# A minibinder against a PhzF family protein

The starting design is a 66-residue minibinder with a helix and a four-stranded sheet. Its target is a PhzF family phenazine biosynthesis protein from Actinomycetes. All structures and binding effects described here are computed, not measured, and may be mistaken.

Target sequence: MTSLPRHRPFAQVDVFSAEPCRGNPVAVVLDGSDLTDEQMARFARWTNLSETTFVLPPTSPDADYRLRIFTPDRELPFAGHPTLGSARAWLAAGNSPHTPVLVQECAAGLVRIHPSPDDDAALAF

Starting binder: SREEEIEKLIDELIELLRKNKRPLGGFYPEEGIFYIAYVDKNGNYVVKIRYLDDDGKPVEIERVKR

Modelled complex:
């Protein structure tokens, strides 16, 4: 292995847990730059979690980041559970939004996320 | 050998986890290597890797270290 990949910040976030061991974890690759569609899809299939997401630089000046969301079998334009999990992972990594409201860019457009004290109650509108 | 290369990757990932405990992921797409590394809820260092052996057969490894 003379050419190692760039180690990318990663998180596995249990976004939903009303009961112990009942979480639905999301894998979050906090730096998905330079990855191809096929590489993202293959990684997501390997994790075999309900969703695996990739954080990317935004293309809109109004967004804090862009998010791509994969199931093991396909890409989704938007899903609430992985959106919340990715936002929590992004904040926990030390990132700061430009305003108290976090703005995610995705294929469905701009999604606003309001963190709450519980973090599991915040949903995008 | 491929196994020796994978062992070196595991050691590197564990060292990075000991230094800052931030989970990591990555892959060598042309070599078929995928990996994640993290500290679990019990404080163990976990490395999960999928790679192709010398015959091109997929191998999965999980290493857990205290």
């Amino acid at each position: 292995m003379t050419s190692l990949p760039r180690h990318r910040p990663f998180a596995q976030v249990d976004v939903f847990s009303a009961e112990p061991c009942r979480g639905n974890p999301v894998a979050v690759v906090l730096d998905g730059s330079d990855l191809t569609d096929e590489q993202m899809a293959r990684f997501a299939r390997w994790t075999n979690l309900s969703e695996t997401t990739f954080v990317l630089p935004p293309t809109s000046p109004d967004a804090d980041y862009r998010l791509r969301i994969f199931t093991p079998d396909r890409e989704l334009p938007f899903a609430g559970h992985p959106t919340l999990g990715s936002a929590r992972a992004w904040l926990a990594a030390g990132n700061s939004p430009h305003t108290p409201v976090l703005v995610q860019e995705c294929a469905a457009g701009l999604v606003r996320i309001h963190p709450s004290p519980d973090d599991d109650a915040a949903l995008a509108f | 050998s491929r196994e020796e290369e994978i062992e070196k990757l595991i050691d590197e990932l564990i060292e990075l986890l000991r230094k800052n405990k931030r989970p990591l992921g990555g892959f060598y797409p042309e070599e078929g290597i995928f990996y994640i590394a993290y500290v679990d809820k019990n404080g163990n260092y976990v490395v999960k890797i999928r790679y192709l052996d010398d015959d091109g057969k997929p191998v999965e490894i999980e290493r857990v270290k205290r």

The binder's Pro23 and Gly25 form backbone hydrogen bonds with the target's Phe10 and Arg8. Its helix lies against target Met1 and His7, while its Phe27, Phe34 and Ile36 cover a target helix bearing Gln39, Arg42, Phe43 and Trp46. Every mutation below is in the binder.

## G25E

Compared with the running best, here the starting design, G25E is predicted to be worse. Gly25 in the first strand bonds to the backbone of target Arg8, but the glutamate variant has no reliable pose. A charged side chain probably fits poorly where the backbones meet.

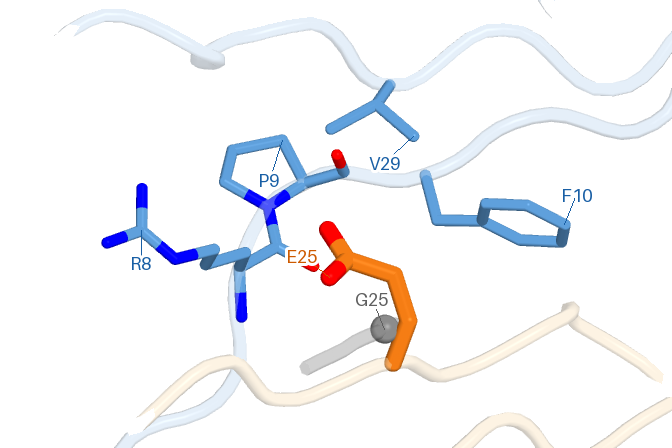
G25E near target Arg8, Pro9, Phe10 and Val29, with the old side chain gray, the new one orange and target residues blue. Each close-up shows one of several predicted models, with close polar atoms joined by dashes; the discussion ignores those that don't recur across predictions.

## F34W and R50V

Predicted binding after F34W and R50V deteriorates, and the binder's placement becomes uncertain. Both original strand residues touch target Trp46, and Phe34 also meets target Arg42. Valine removes a positive charge near Arg42, but lost reach or tryptophan's bulk may outweigh that relief.

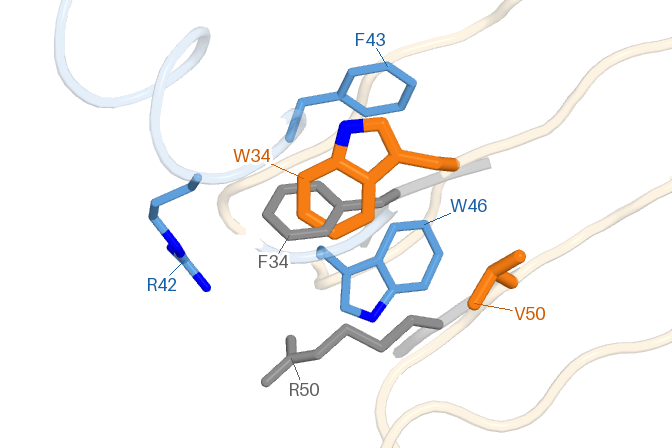
F34W and R50V with target Arg42, Phe43 and Trp46.

## Y28M and F34A

The computed effect of Y28M and F34A is negative, with no dependable pose. The loop residue Tyr28 rests on the target's N-terminal segment, and Phe34 on its helix. Losing either aromatic ring could be responsible.

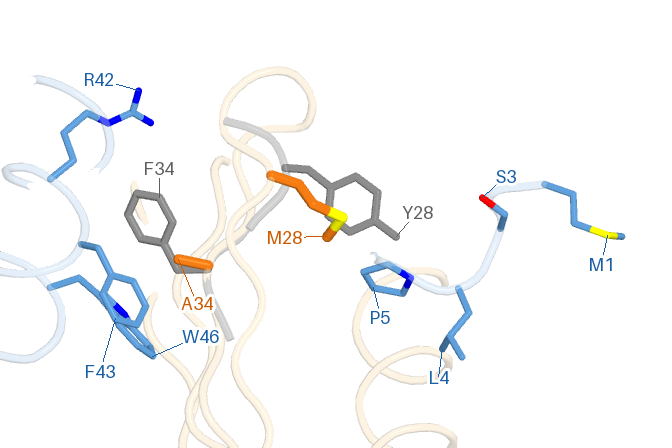
Y28M and F34A with target Met1, Ser3, Leu4, Pro5, Arg42, Phe43 and Trp46.

## E12A and L24Y

E12A with L24Y is expected to weaken the interaction. Glu12 on the helix hydrogen-bonds to target His7, and Leu24 on the first strand lies against it. Alanine cannot make that bond and tyrosine may crowd the histidine, though the variant's pose is too uncertain to tell.

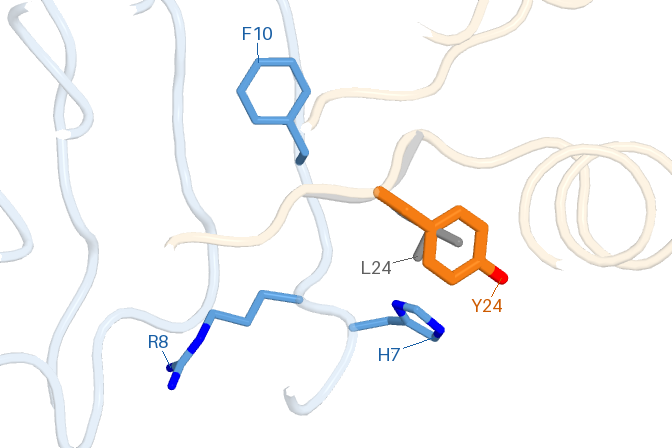
L24Y, overlaid on the earlier design's pose, with target His7, Arg8 and Phe10.

## G25Y

Against the running best, G25Y is predicted to fare worse. The glycine's pairing with target Arg8 again gives way to an unresolved pose. Since neutral tyrosine and charged glutamate both do poorly, size is the likely shared problem.

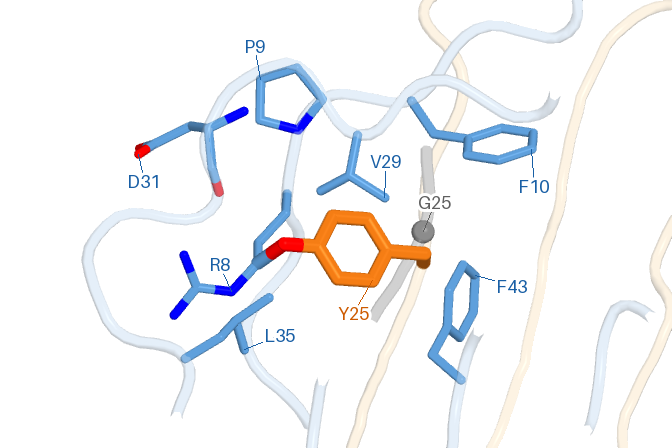
G25Y with target Arg8, Pro9, Phe10, Val29 and Phe43.

## L9F and R22T

Modelled binding after L9F and R22T remains comparable. On the helix, phenylalanine presses on target His7, which leucine only grazes, while threonine gives up a marginal loop contact. The new packing may be offset elsewhere: binder Glu12 loses its hydrogen bond to His7, Leu13 its packing there, and Glu60 its bond to target Trp46.

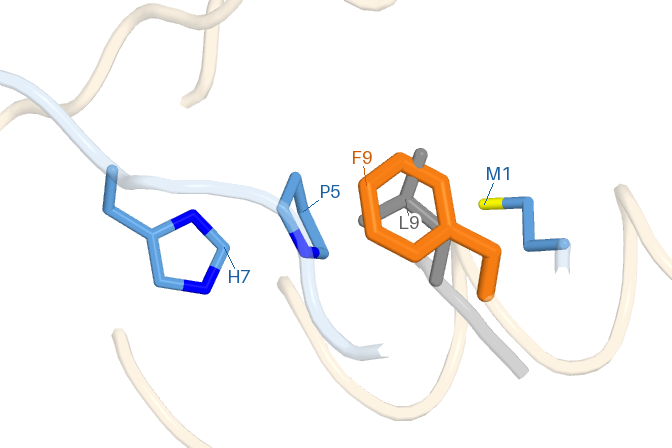
L9F with target Met1, Pro5 and His7.

## G25K and F27Q

The predicted effect of G25K and F27Q is strongly negative, and no convincing pose emerges. Lysine puts another long chain at the pairing with target Arg8. Polar glutamine replaces a ring that sits on target Leu35, Gln39 and Phe43. Either could disrupt this largely hydrophobic patch.

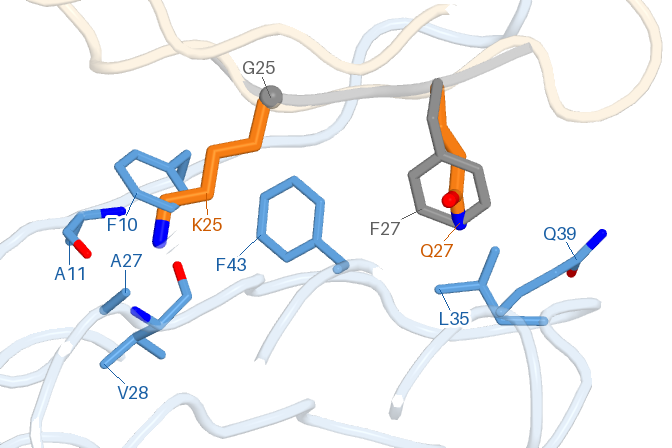
G25K and F27Q, overlaid on the earlier design's pose, with target Phe10, Leu35, Gln39 and Phe43.

## G25A and G32D

G25A with G32D is expected to strengthen the interaction greatly. Ala25 keeps the backbone bond to target Arg8 and adds packing on target Phe10 and Phe43, suggesting room for a methyl group. Asp32, at a loop position previously without stable contact, forms a salt bridge with target Arg42. Either or both may supply the gain, and the pair enters the running best.

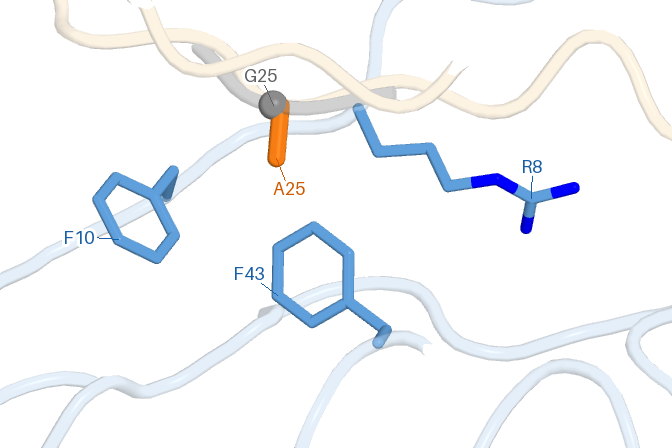
G25A with target Arg8, Phe10 and Phe43.

## A25E and Y35Q

Relative to the new running best, A25E with Y35Q is computed to be far worse, with no settled pose. Glutamate replaces the methyl against target Phe10 and Phe43. Glutamine removes a second-strand ring that both stacks against and hydrogen-bonds to target His7. The earlier glutamate result makes position 25 a suspect, without clearing position 35.

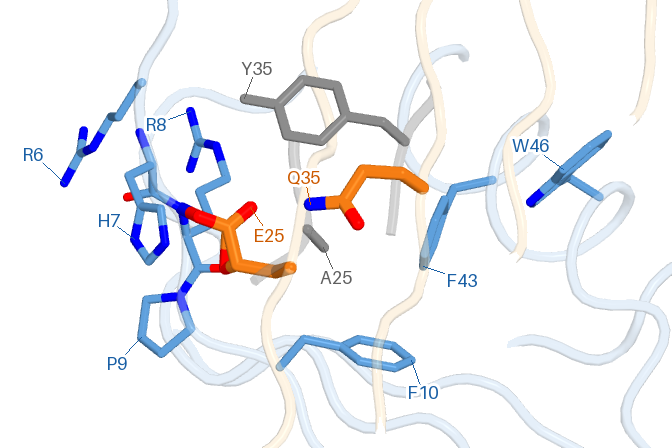
A25E and Y35Q with target His7, Arg8, Phe10, Phe43 and Trp46.

## G26M

Predicted binding after G26M declines. Gly26 in the first strand hardly meets the target, whereas methionine reaches target Pro5, Arg6 and His7. However, binder Glu12 loses its bond to His7, and Phe27 trades target Arg8 for Phe54. The added bulk may unsettle its neighbours.

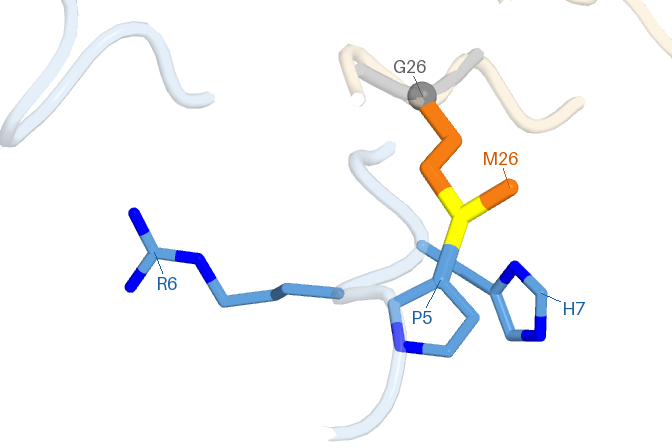
G26M with target Pro5, Arg6 and His7.

## L9F and A25S

The modelled effect of L9F and A25S is negative. Phe9 again packs against target His7 as binder Glu12 loses its bond there. Ser25 adds a hydrogen bond to the backbone of target Arg8 but loses alanine's contact with Phe43. A hydroxyl may suit this aromatic setting less well, although serine is not tested alone.

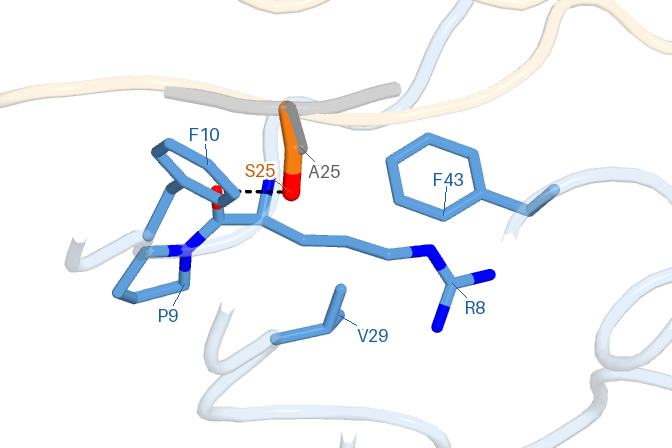
A25S with target Arg8, Pro9, Phe10, Val29 and Phe43.

## E5G and E60D

E5G with E60D is predicted to strengthen the interaction, and both are carried forward. By now Glu5 on the helix has no lasting target contact, nor does its replacement. Glu60 in the last strand only brushes target Trp46, whereas the shorter aspartate hydrogen-bonds to it, a plausible source of the gain. Binder Tyr35 also gains target Pro5, while Pro29 leaves target Gln39.

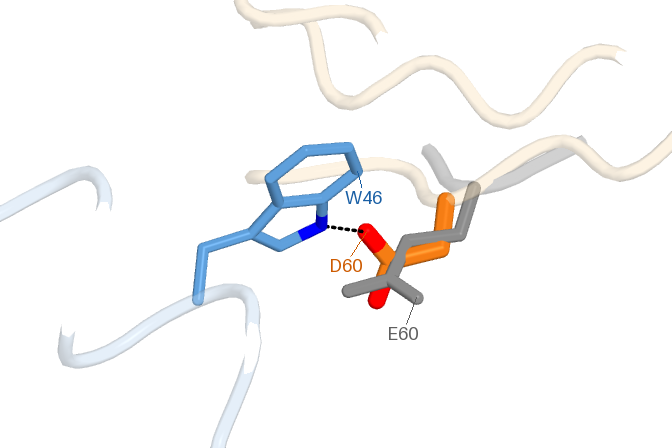
E60D with target Trp46.

## L24I and E31T

Compared with the running best, L24I with E31T is predicted to be better, and both are kept. Isoleucine touches target His7 as leucine does, and neither residue at loop position 31 holds a steady contact. The contacts do not explain the gain, though isoleucine's branching generally suits strands.

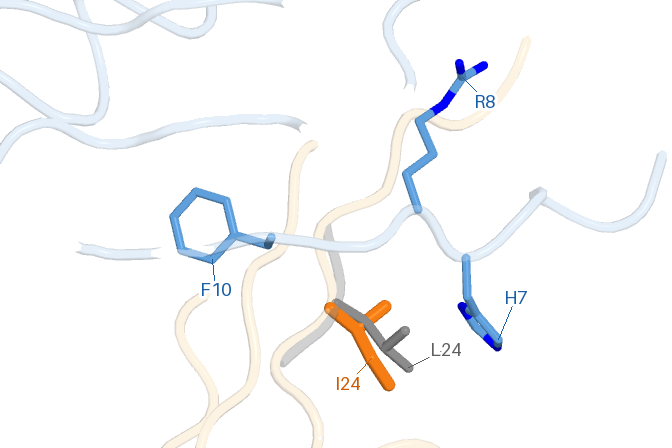
L24I with target His7, Arg8 and Phe10.

## G26W and R50M

Computed binding after G26W and R50M deteriorates sharply. Trp26 reaches target Pro5, Arg6 and His7, which glycine leaves almost untouched, and Met50 preserves arginine's packing on target Trp46. The result of G26M suggests that bulk at position 26 contributes.

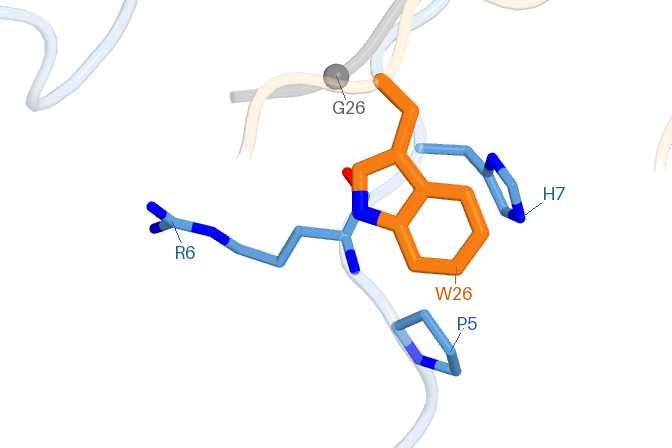
G26W with target Pro5, Arg6 and His7.

## Y38A and K48H

The expected effect of Y38A and K48H is negative. Alanine drops a faint contact with target Gln12, and histidine touches target Trp46 as lysine does. These small changes on the sheet leave the decline unexplained.

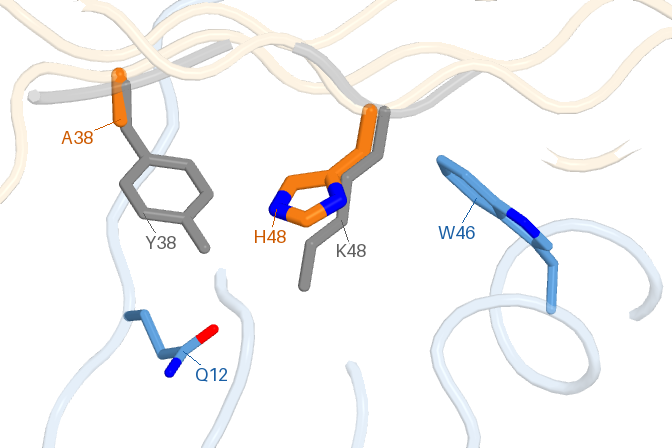
Y38A and K48H with target Gln12 and Trp46.

## R22K

R22K is predicted to strengthen the interaction and is retained. Neither side chain at this loop position holds on to the target, so the effect is probably indirect. Binder Phe27 gains packing on target Phe54, Thr31 meets target Glu38, and Tyr28 forms a backbone hydrogen bond to target Gln39.

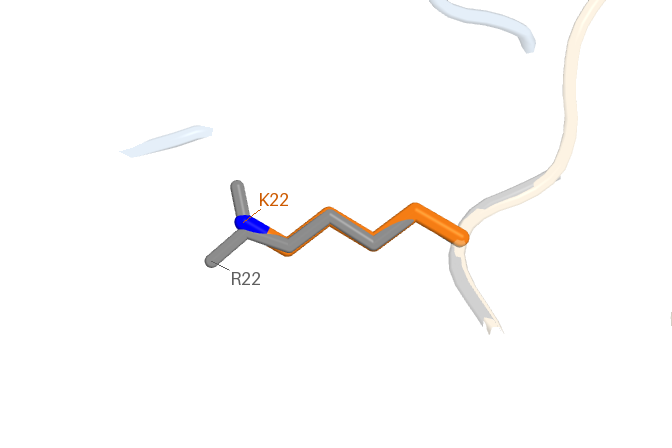
R22K, with no target residue close enough to be drawn.

## The final design

The best design overall carries E5G, R22K, L24I, G25A, E31T, G32D and E60D. It has a confidently modelled interface and is predicted to bind far better than the start.

Final binder: SREEGIEKLIDELIELLRKNKKPIAGFYPETDIFYIAYVDKNGNYVVKIRYLDDDGKPVDIERVKR

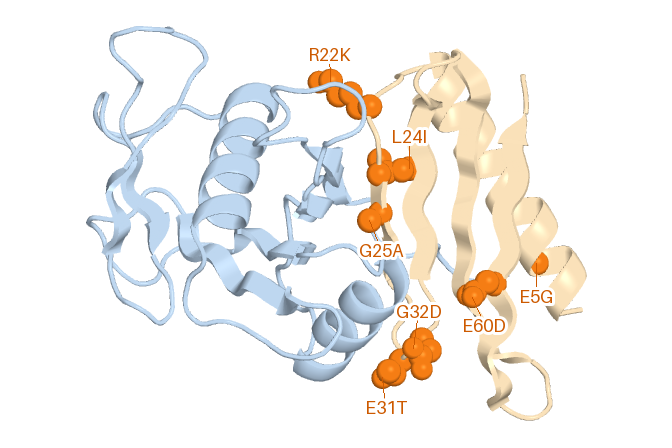
The final complex, with the target pale blue, the binder pale orange and side chains that differ from the start as orange spheres.

## What the target asks of a binder

The predictions favor backbone pairing of binder positions 23 and 25 with target Phe10 and Arg8, with alanine at 25 and glycine at 26. Hydrophobic side chains surround this pairing: binder Phe27, Phe34 and Ile36 converge on target Phe43, while Leu16, Ile24 and Tyr35 enclose target His7.

At the edges, the favored designs place binder Asp32 against target Arg42 and Asp60 against target Trp46, which the long chains of binder Lys48 and Arg50 also cover. Most of these preferences rest on paired mutations or modelled contacts, so individual contributions remain uncertain.

The clearest things to avoid are large or charged side chains at position 25 and bulk at 26, even when it adds contacts. Designs that give up the rings at 27, 28, 34 or 35 are also predicted to bind less well.